Interviewer: What chemical problem does this site on a MoaD/ThiS family protein pose?

Designer: Greasy side chains sit among polar groups and positive charges. A binder must cover the former without stranding the latter. All structures and outcomes here are model predictions, untested by experiment.

Interviewer: The target is: MAIEVRIPTILRQYTDGQKAVEGSGDTLAKLFADLETRHTGIQARIVDGEQLRRFVNVYLNDEDVRFLDGIDTKLTDGDSITILPAVAGGMA

The starting 90-residue minibinder is: SQWERDLERVKTLNELSEFILKYAERFFESSMTERFVEVVGRVARKQPHLLSDFYDLVRELKMMAKNGSEEVKRIIEELFEVLREVEAEQ

The predicted pose of the binder on its target:
């Protein structure tokens, strides 16, 4: 399974400057755990326990996962994930 | 102020990223200033090989600020302008 994950600039220190990395997982939560095995520290910036951090937006093929199943959102081979920071109230 | 002192110490894109993360909750209320634009320009001039990453950063800030005040939107435009200046110097 190969999922492209686009990394925001503010997190690229965890990916050695890479703008995109590959991960695997049949859910978003598993994908972030897989990324952590190669990019130490990145998972803590994206998730807090069983939830996305409030200052992080995650898009599955341009759709905000908060309107899907959150970290339990199912992934398919070839999916694209975009991680962006968010400000409080930015989606209101 | 502490955020001003922290901002003045920023010398690299990674340090700029950490500054933004540290002040993220109120970044657009307190840290989006003319001084921030000057610092971004200074840092980009020291790391011109990362210019595409600086453009990505400003685009990210623009997305984060889409519901921001007119002042914040003006600062975003100034950020693009300073990066265009850095690019032209290359």
């Amino acid at each position: 399974m190969a999922i492209e994950v686009r990394i925001p600039t503010i997190l690229r220190q965890y990916t050695d400057g890479q703008k995109a990395v590959e991960g695997s997982g049949d859910t978003l939560a598993k994908l972030f755990a897989d990324l952590e095995t190669r990019h130490t520290g990145i998972q803590a910036r994206i998730v807090d326990g069983e939830q996305l951090r409030r200052f992080v937006n995650v898009y599955l093929n341009d759709e905000d996962v908060r309107f899907l199943d959150g970290i339990d959102t199912k992934l398919t081979d070839g999916d694209s994930i975009t991680i962006l920071p968010a400000v409080a109230g930015g989606m209101a | 102020s502490q955020w001003e002192r922290d901002l003045e110490r920023v010398k690299t894109l990674n340090e700029l990223s950490e500054f933004i993360l540290k002040y993220a909750e109120r970044f657009f209320e307190s840290s989006m200033t003319e001084r921030f634009v000057e610092v971004v320009g200074r840092v980009a001039r020291k790391q011109p090989h990362l210019l595409s990453d600086f453009y990505d950063l400003v685009r990210e800030l623009k997305m984060m600020a889409k519901n921001g005040s007119e002042e914040v939107k003006r600062i975003i435009e100034e950020l693009f302008e300073v990066l265009r200046e850095v690019e032209a110097e290359q």

How do they meet?

Designer: Through the binder's helix 2, which faces target T9, I10, Q13 and R45, and helix 4, which reaches target T9, R12, K19 and P85.

Interviewer: Suppose the binder carries D53Q and L57Y. Does it become a poorer binder?

Designer: Yes, a poorer one, by prediction. In helix 4, D53 forms a salt bridge with target R12, and L57 rests against target T9. The variant has no reliable placement. Lost charge or added bulk could be responsible, and the start remains the current lead.

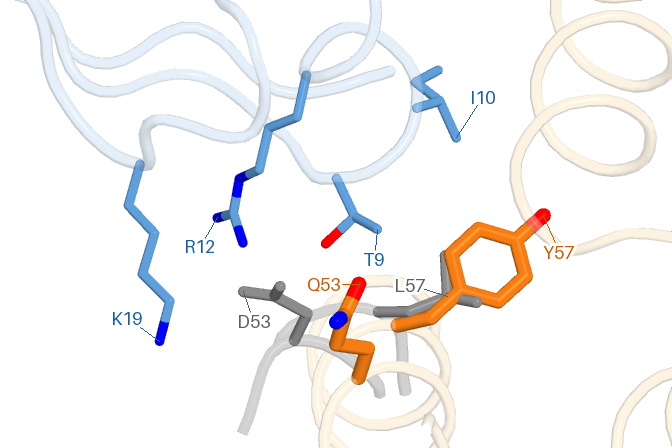
L57Y and D53Q near target T9, I10, R12 and K19, with old side chains gray, new ones orange and the target blue. Here and below, any dashes link polar atoms that lie close in one sampled model; the text follows the consensus of the predictions, so the two can differ.

Interviewer: Would L57I with E60D be expected to raise or lower binding?

Designer: Lower it, most likely. E60, also in helix 4, lies against target P8 and T9 and hydrogen-bonds to T9, including its backbone. No convincing complex emerges. Aspartate may fall short, or isoleucine may fit badly against T9.

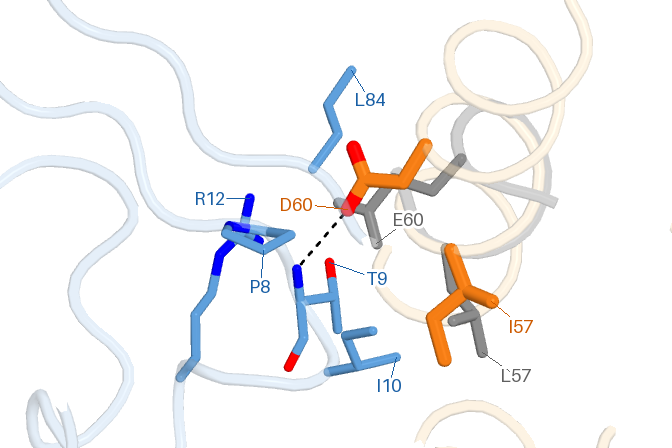
E60D and L57I near target P8, T9, I10 and R12.

Interviewer: What do you anticipate from T33S?

Designer: A predicted improvement, making this the current lead. Neither residue at this loop position steadily touches the target. Binder E60 gains a hydrogen bond to target I10's backbone and contact with P85, while binder F28 leaves target V87. Any effect is presumably indirect.

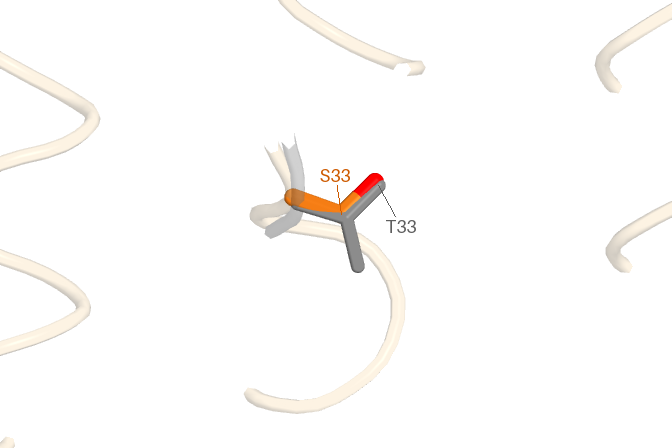
T33S, with the old binder laid onto the new pose and no target residue close enough to draw.

Interviewer: Is E18D with L21A an improvement over the current lead?

Designer: No, the model sees a large step backward. In helix 2, E18 hydrogen-bonds to target Q13 and Y14 and pairs with R45, while L21 nestles against target I10, L11 and R45. Shortening both plausibly costs polar reach and hydrophobic cover, and no dependable pose remains.

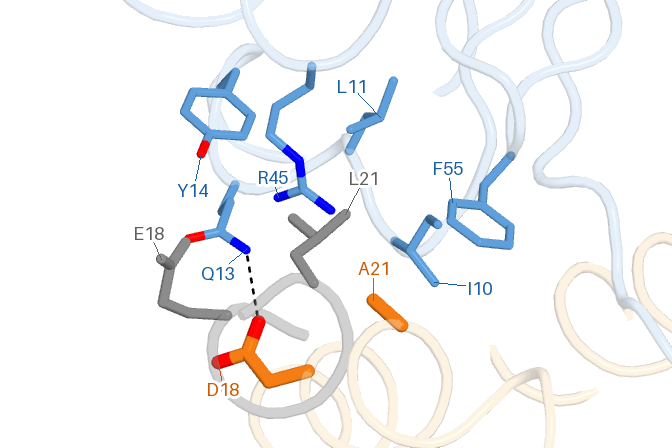
L21A and E18D near target I10, L11, Q13, Y14 and R45.

Interviewer: Following S52D, how does the binder compare?

Designer: It is predicted to bind comparably, so serine stays. S52, in helix 4, only grazes target K19, and aspartate finds no lasting partner. A nearby opposite charge does not guarantee a salt bridge.

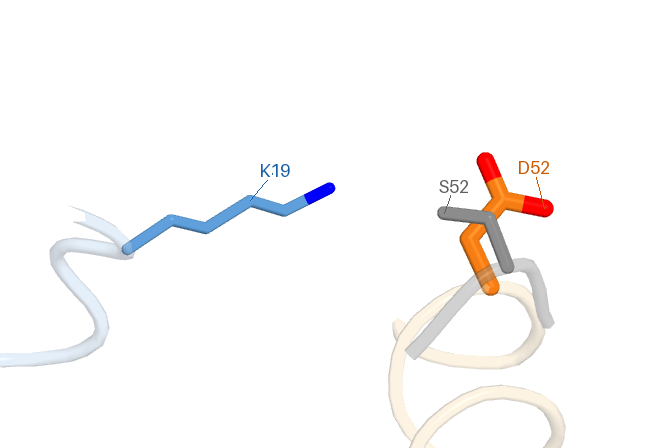
S52D near target K19.

Interviewer: Is the variant with E15D and S31I a stronger binder?

Designer: Yes, stronger in the model, and it becomes the current lead. Both helix 2 positions lack steady target contact, before and after. Elsewhere, binder F28 meets target A88, M63 meets L84, and M64 meets F55. That packing may help, but neither mutation can be credited alone.

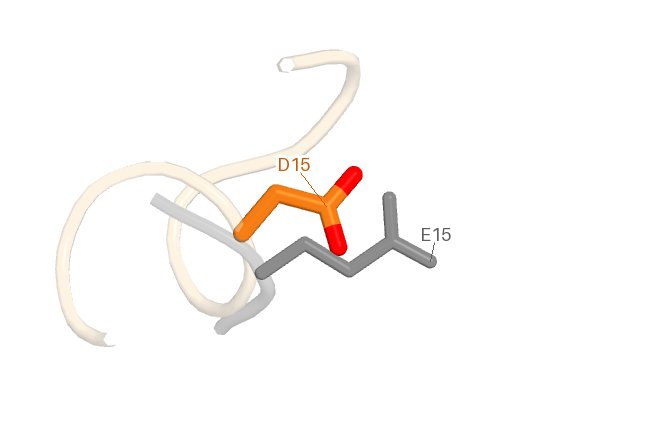
E15D, with no target residue close enough to draw.

Interviewer: Suppose the next step brings E60K and N67D. Is the binder poorer?

Designer: Yes, far poorer, the model says, with no trustworthy pose. E60 hydrogen-bonds to the backbone of target T9 and I10, and lysine cannot accept such bonds. Loop residue N67 touches target V87, a greasy neighbor that may also disfavor aspartate.

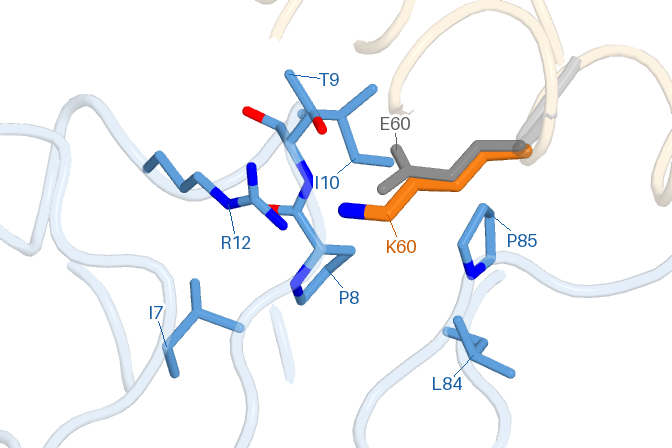
E60K, laid onto the earlier design's pose, near target P8, T9, I10 and R12.

Interviewer: Would S17E with E18G raise or lower predicted binding?

Designer: Lower it sharply. Helix 2's small S17 sits against target I10, where glutamate may crowd. Glycine removes E18's links to target Q13, Y14 and R45 and tends to loosen helices. The variant cannot be placed with confidence.

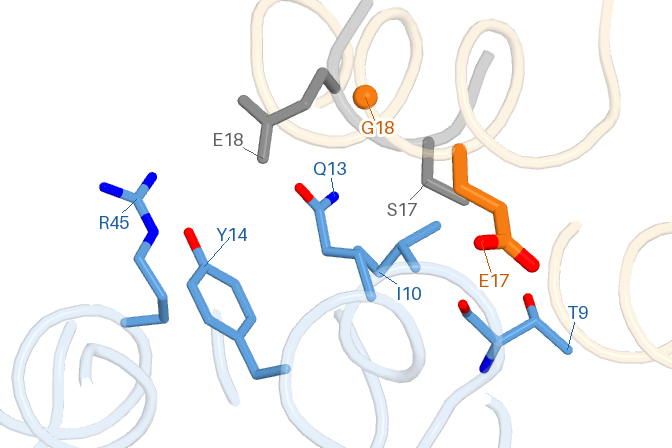
S17E and E18G near target I10, Q13, Y14 and R45.

Interviewer: What would you anticipate from D53Q with E60T?

Designer: A steep predicted decline, without a credible pose. Glutamine cannot reproduce D53's salt bridges, now to target R12 and K19, and threonine is probably too short for E60's bonds around target T9. Their separate costs are unknown.

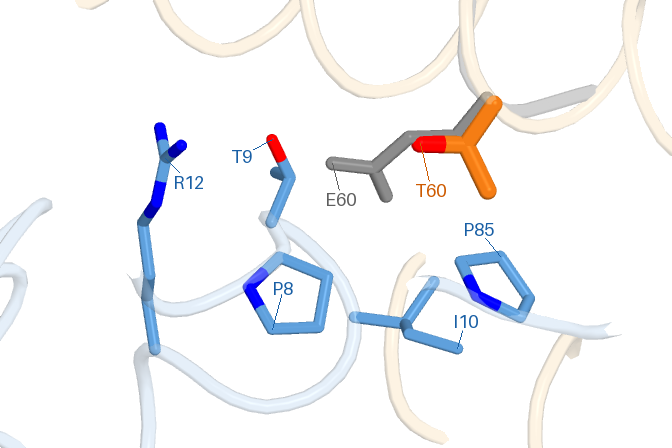
E60T, laid onto the earlier design's pose, near target P8, T9, I10 and P85.

Interviewer: Does F28E with K66R improve on the current lead?

Designer: No, it is a computed setback. Loop position 66 touches target V87 with either side chain. In helix 2, glutamate gives up F28's contact with target A88, and binder M63 and M64 lose target L84 and F55. Reduced hydrophobic cover is a plausible cause.

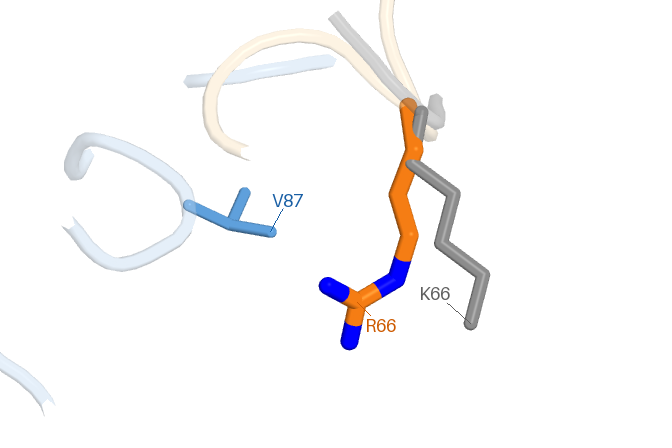
K66R beside target V87.

Interviewer: After S30E and Y55W, how does the binder compare?

Designer: It is expected to bind better, and becomes the current lead. These positions, in helices 2 and 4 respectively, make no persistent target contact in either form. Binder I20 newly touches target I10, but the contacts do not explain how the mutations help.

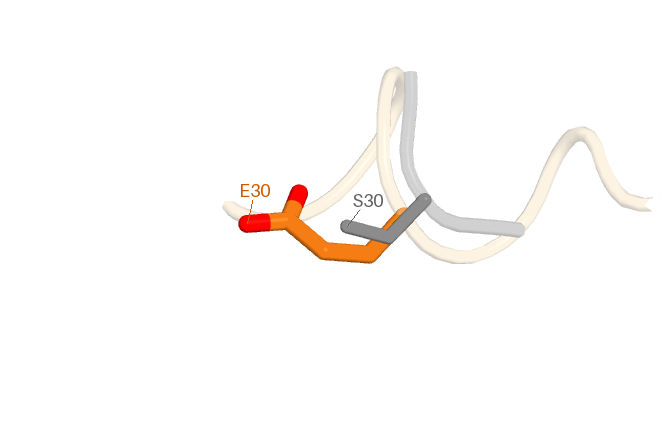
S30E, with no target residue close enough to draw.

Interviewer: Is the variant with N14Q and E18D stronger?

Designer: No, weaker in the prediction. Both helix 2 positions keep their contact with target Q13, but D18 loses the salt bridge to target R45. Binder L21 also leaves R45, although E25 gains target F55. Glutamate's length seems useful, though N14Q may contribute.

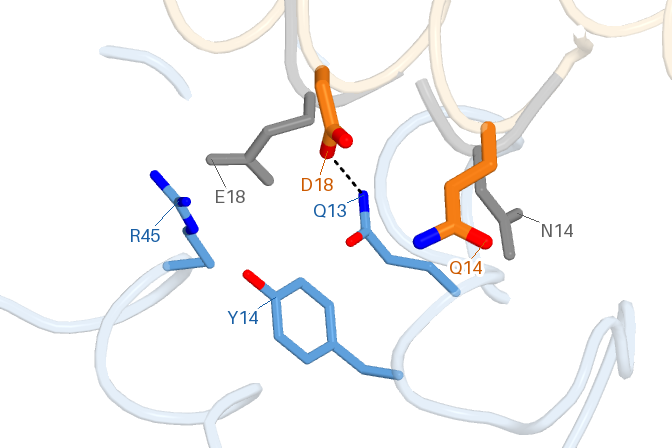
E18D and N14Q near target Q13, Y14 and R45.

Interviewer: Suppose S17V is present. Does binding suffer?

Designer: Yes, badly, according to the model. Valine still touches target I10 but lacks the hydroxyl for serine's hydrogen bond to target T9's backbone. Binder L13, N14 and I20 lose their contacts too, suggesting this spot needs something small and polar.

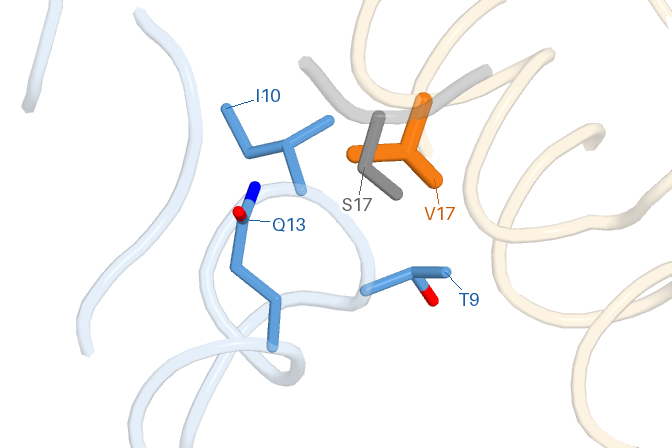
S17V near target T9, I10 and Q13.

Interviewer: Should E60N raise or lower binding?

Designer: Lower it greatly, the model predicts. Asparagine keeps contact with target P85 and a bond to T9's backbone, but loses the other T9 hydrogen bond and the packing against P8 and T9. Binder L13, I20 and S52 also disengage. This lone mutation suggests that a shorter, neutral side chain cannot stand in for glutamate.

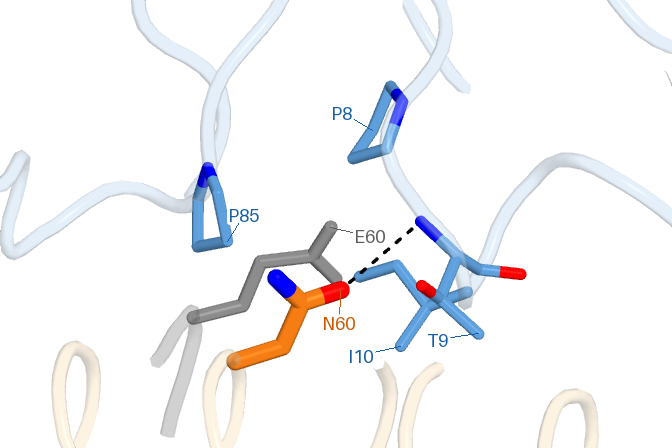
E60N near target P8, T9, I10 and P85.

Interviewer: What do you anticipate from E60A with M63Q?

Designer: A large computed decline, with no settled pose. Alanine cannot make E60's hydrogen bonds to target T9, and glutamine puts a polar group where helix 4's M63 covers target L84. Both could hurt.

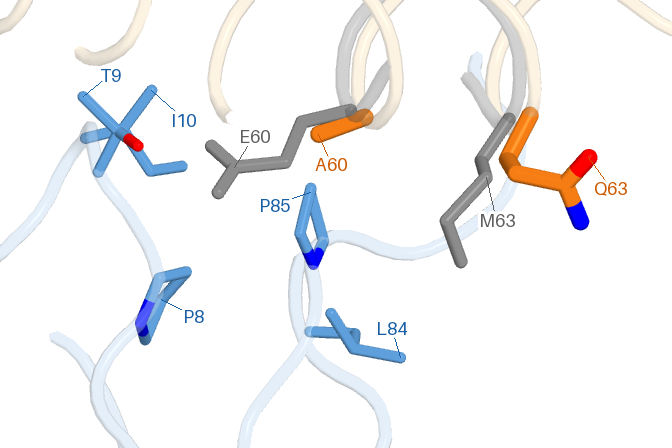
E60A and M63Q, laid onto the earlier design's pose, near target T9, L84 and P85.

Interviewer: Is L21R an improvement?

Designer: No, it is predicted to lose ground. Leucine fits against target I10, L11, R45 and F55. Arginine keeps I10, touches Y14 and hydrogen-bonds to Q13 and I10's backbone, but brings positive charge beside R45. Binder E18 loses both Q13 and R45. Repulsion and lost packing seem to outweigh the new bonds.

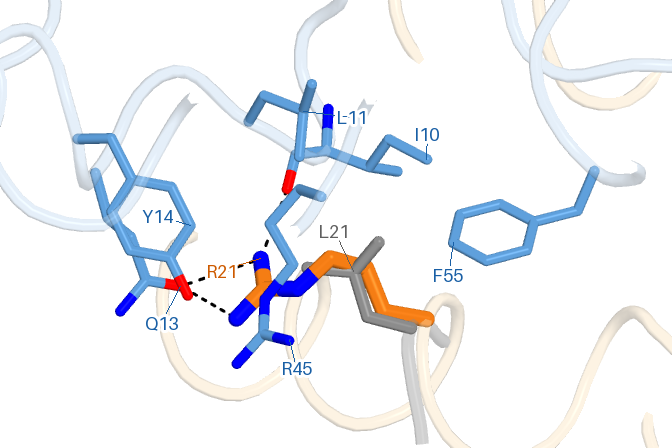
L21R near target I10, L11, Q13, Y14, R45 and F55.

Interviewer: Following L21I and M64K, how does the binder compare?

Designer: It is modelled to bind much worse. Isoleucine keeps leucine's partners except target L11. In helix 4, lysine retains the backbone bond to target A88 and adds a bond to A86's backbone, but abandons methionine's packing on F55 and P85. Binder L57 gains a backbone bond to target T9, while A24 loses F55, and K66 and N67 lose V87. Again, polar gains apparently fail to repay lost packing.

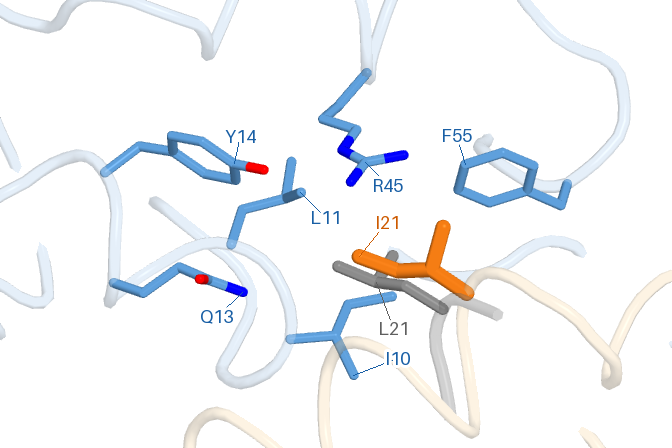
L21I near target I10, L11, R45 and F55.

Interviewer: Which design comes out best?

Designer: The one carrying T33S, E15D, S31I, S30E and Y55W. It is predicted to bind far better than the start, with a confidently modelled interface, though none of those residues steadily touches the target.

Its sequence is: SQWERDLERVKTLNDLSEFILKYAERFFEEIMSERFVEVVGRVARKQPHLLSDFWDLVRELKMMAKNGSEEVKRIIEELFEVLREVEAEQ

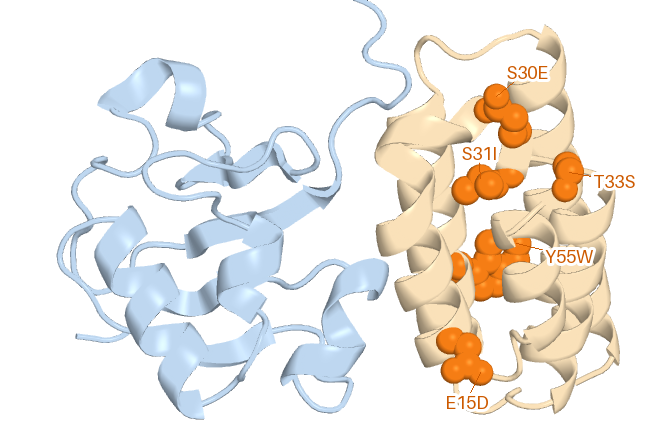
The final complex, with the target pale blue, the binder pale orange and side chains that differ from the start as orange spheres.

Interviewer: So what does this target want?

Designer: The predictions favor glutamate at binder position 60 and serine at 17, both bonding to target T9, and leucine at 21 against target I10, L11 and F55. Single mutations support those choices. Paired mutations suggest, less firmly, a long acid at 18 for target R45, aspartate at 53 for R12 and K19, and hydrophobic residues at 28, 57, 63 and 64. Binder D56 also pairs with R12 and K19, but is never varied.

They disfavor shortening or neutralizing the mutated acids, enlarging position 17, placing positive charge near target R45, and trading hydrophobic packing for hydrogen bonds. The predicted gains come from keeping the contact residues and varying positions outside the interface.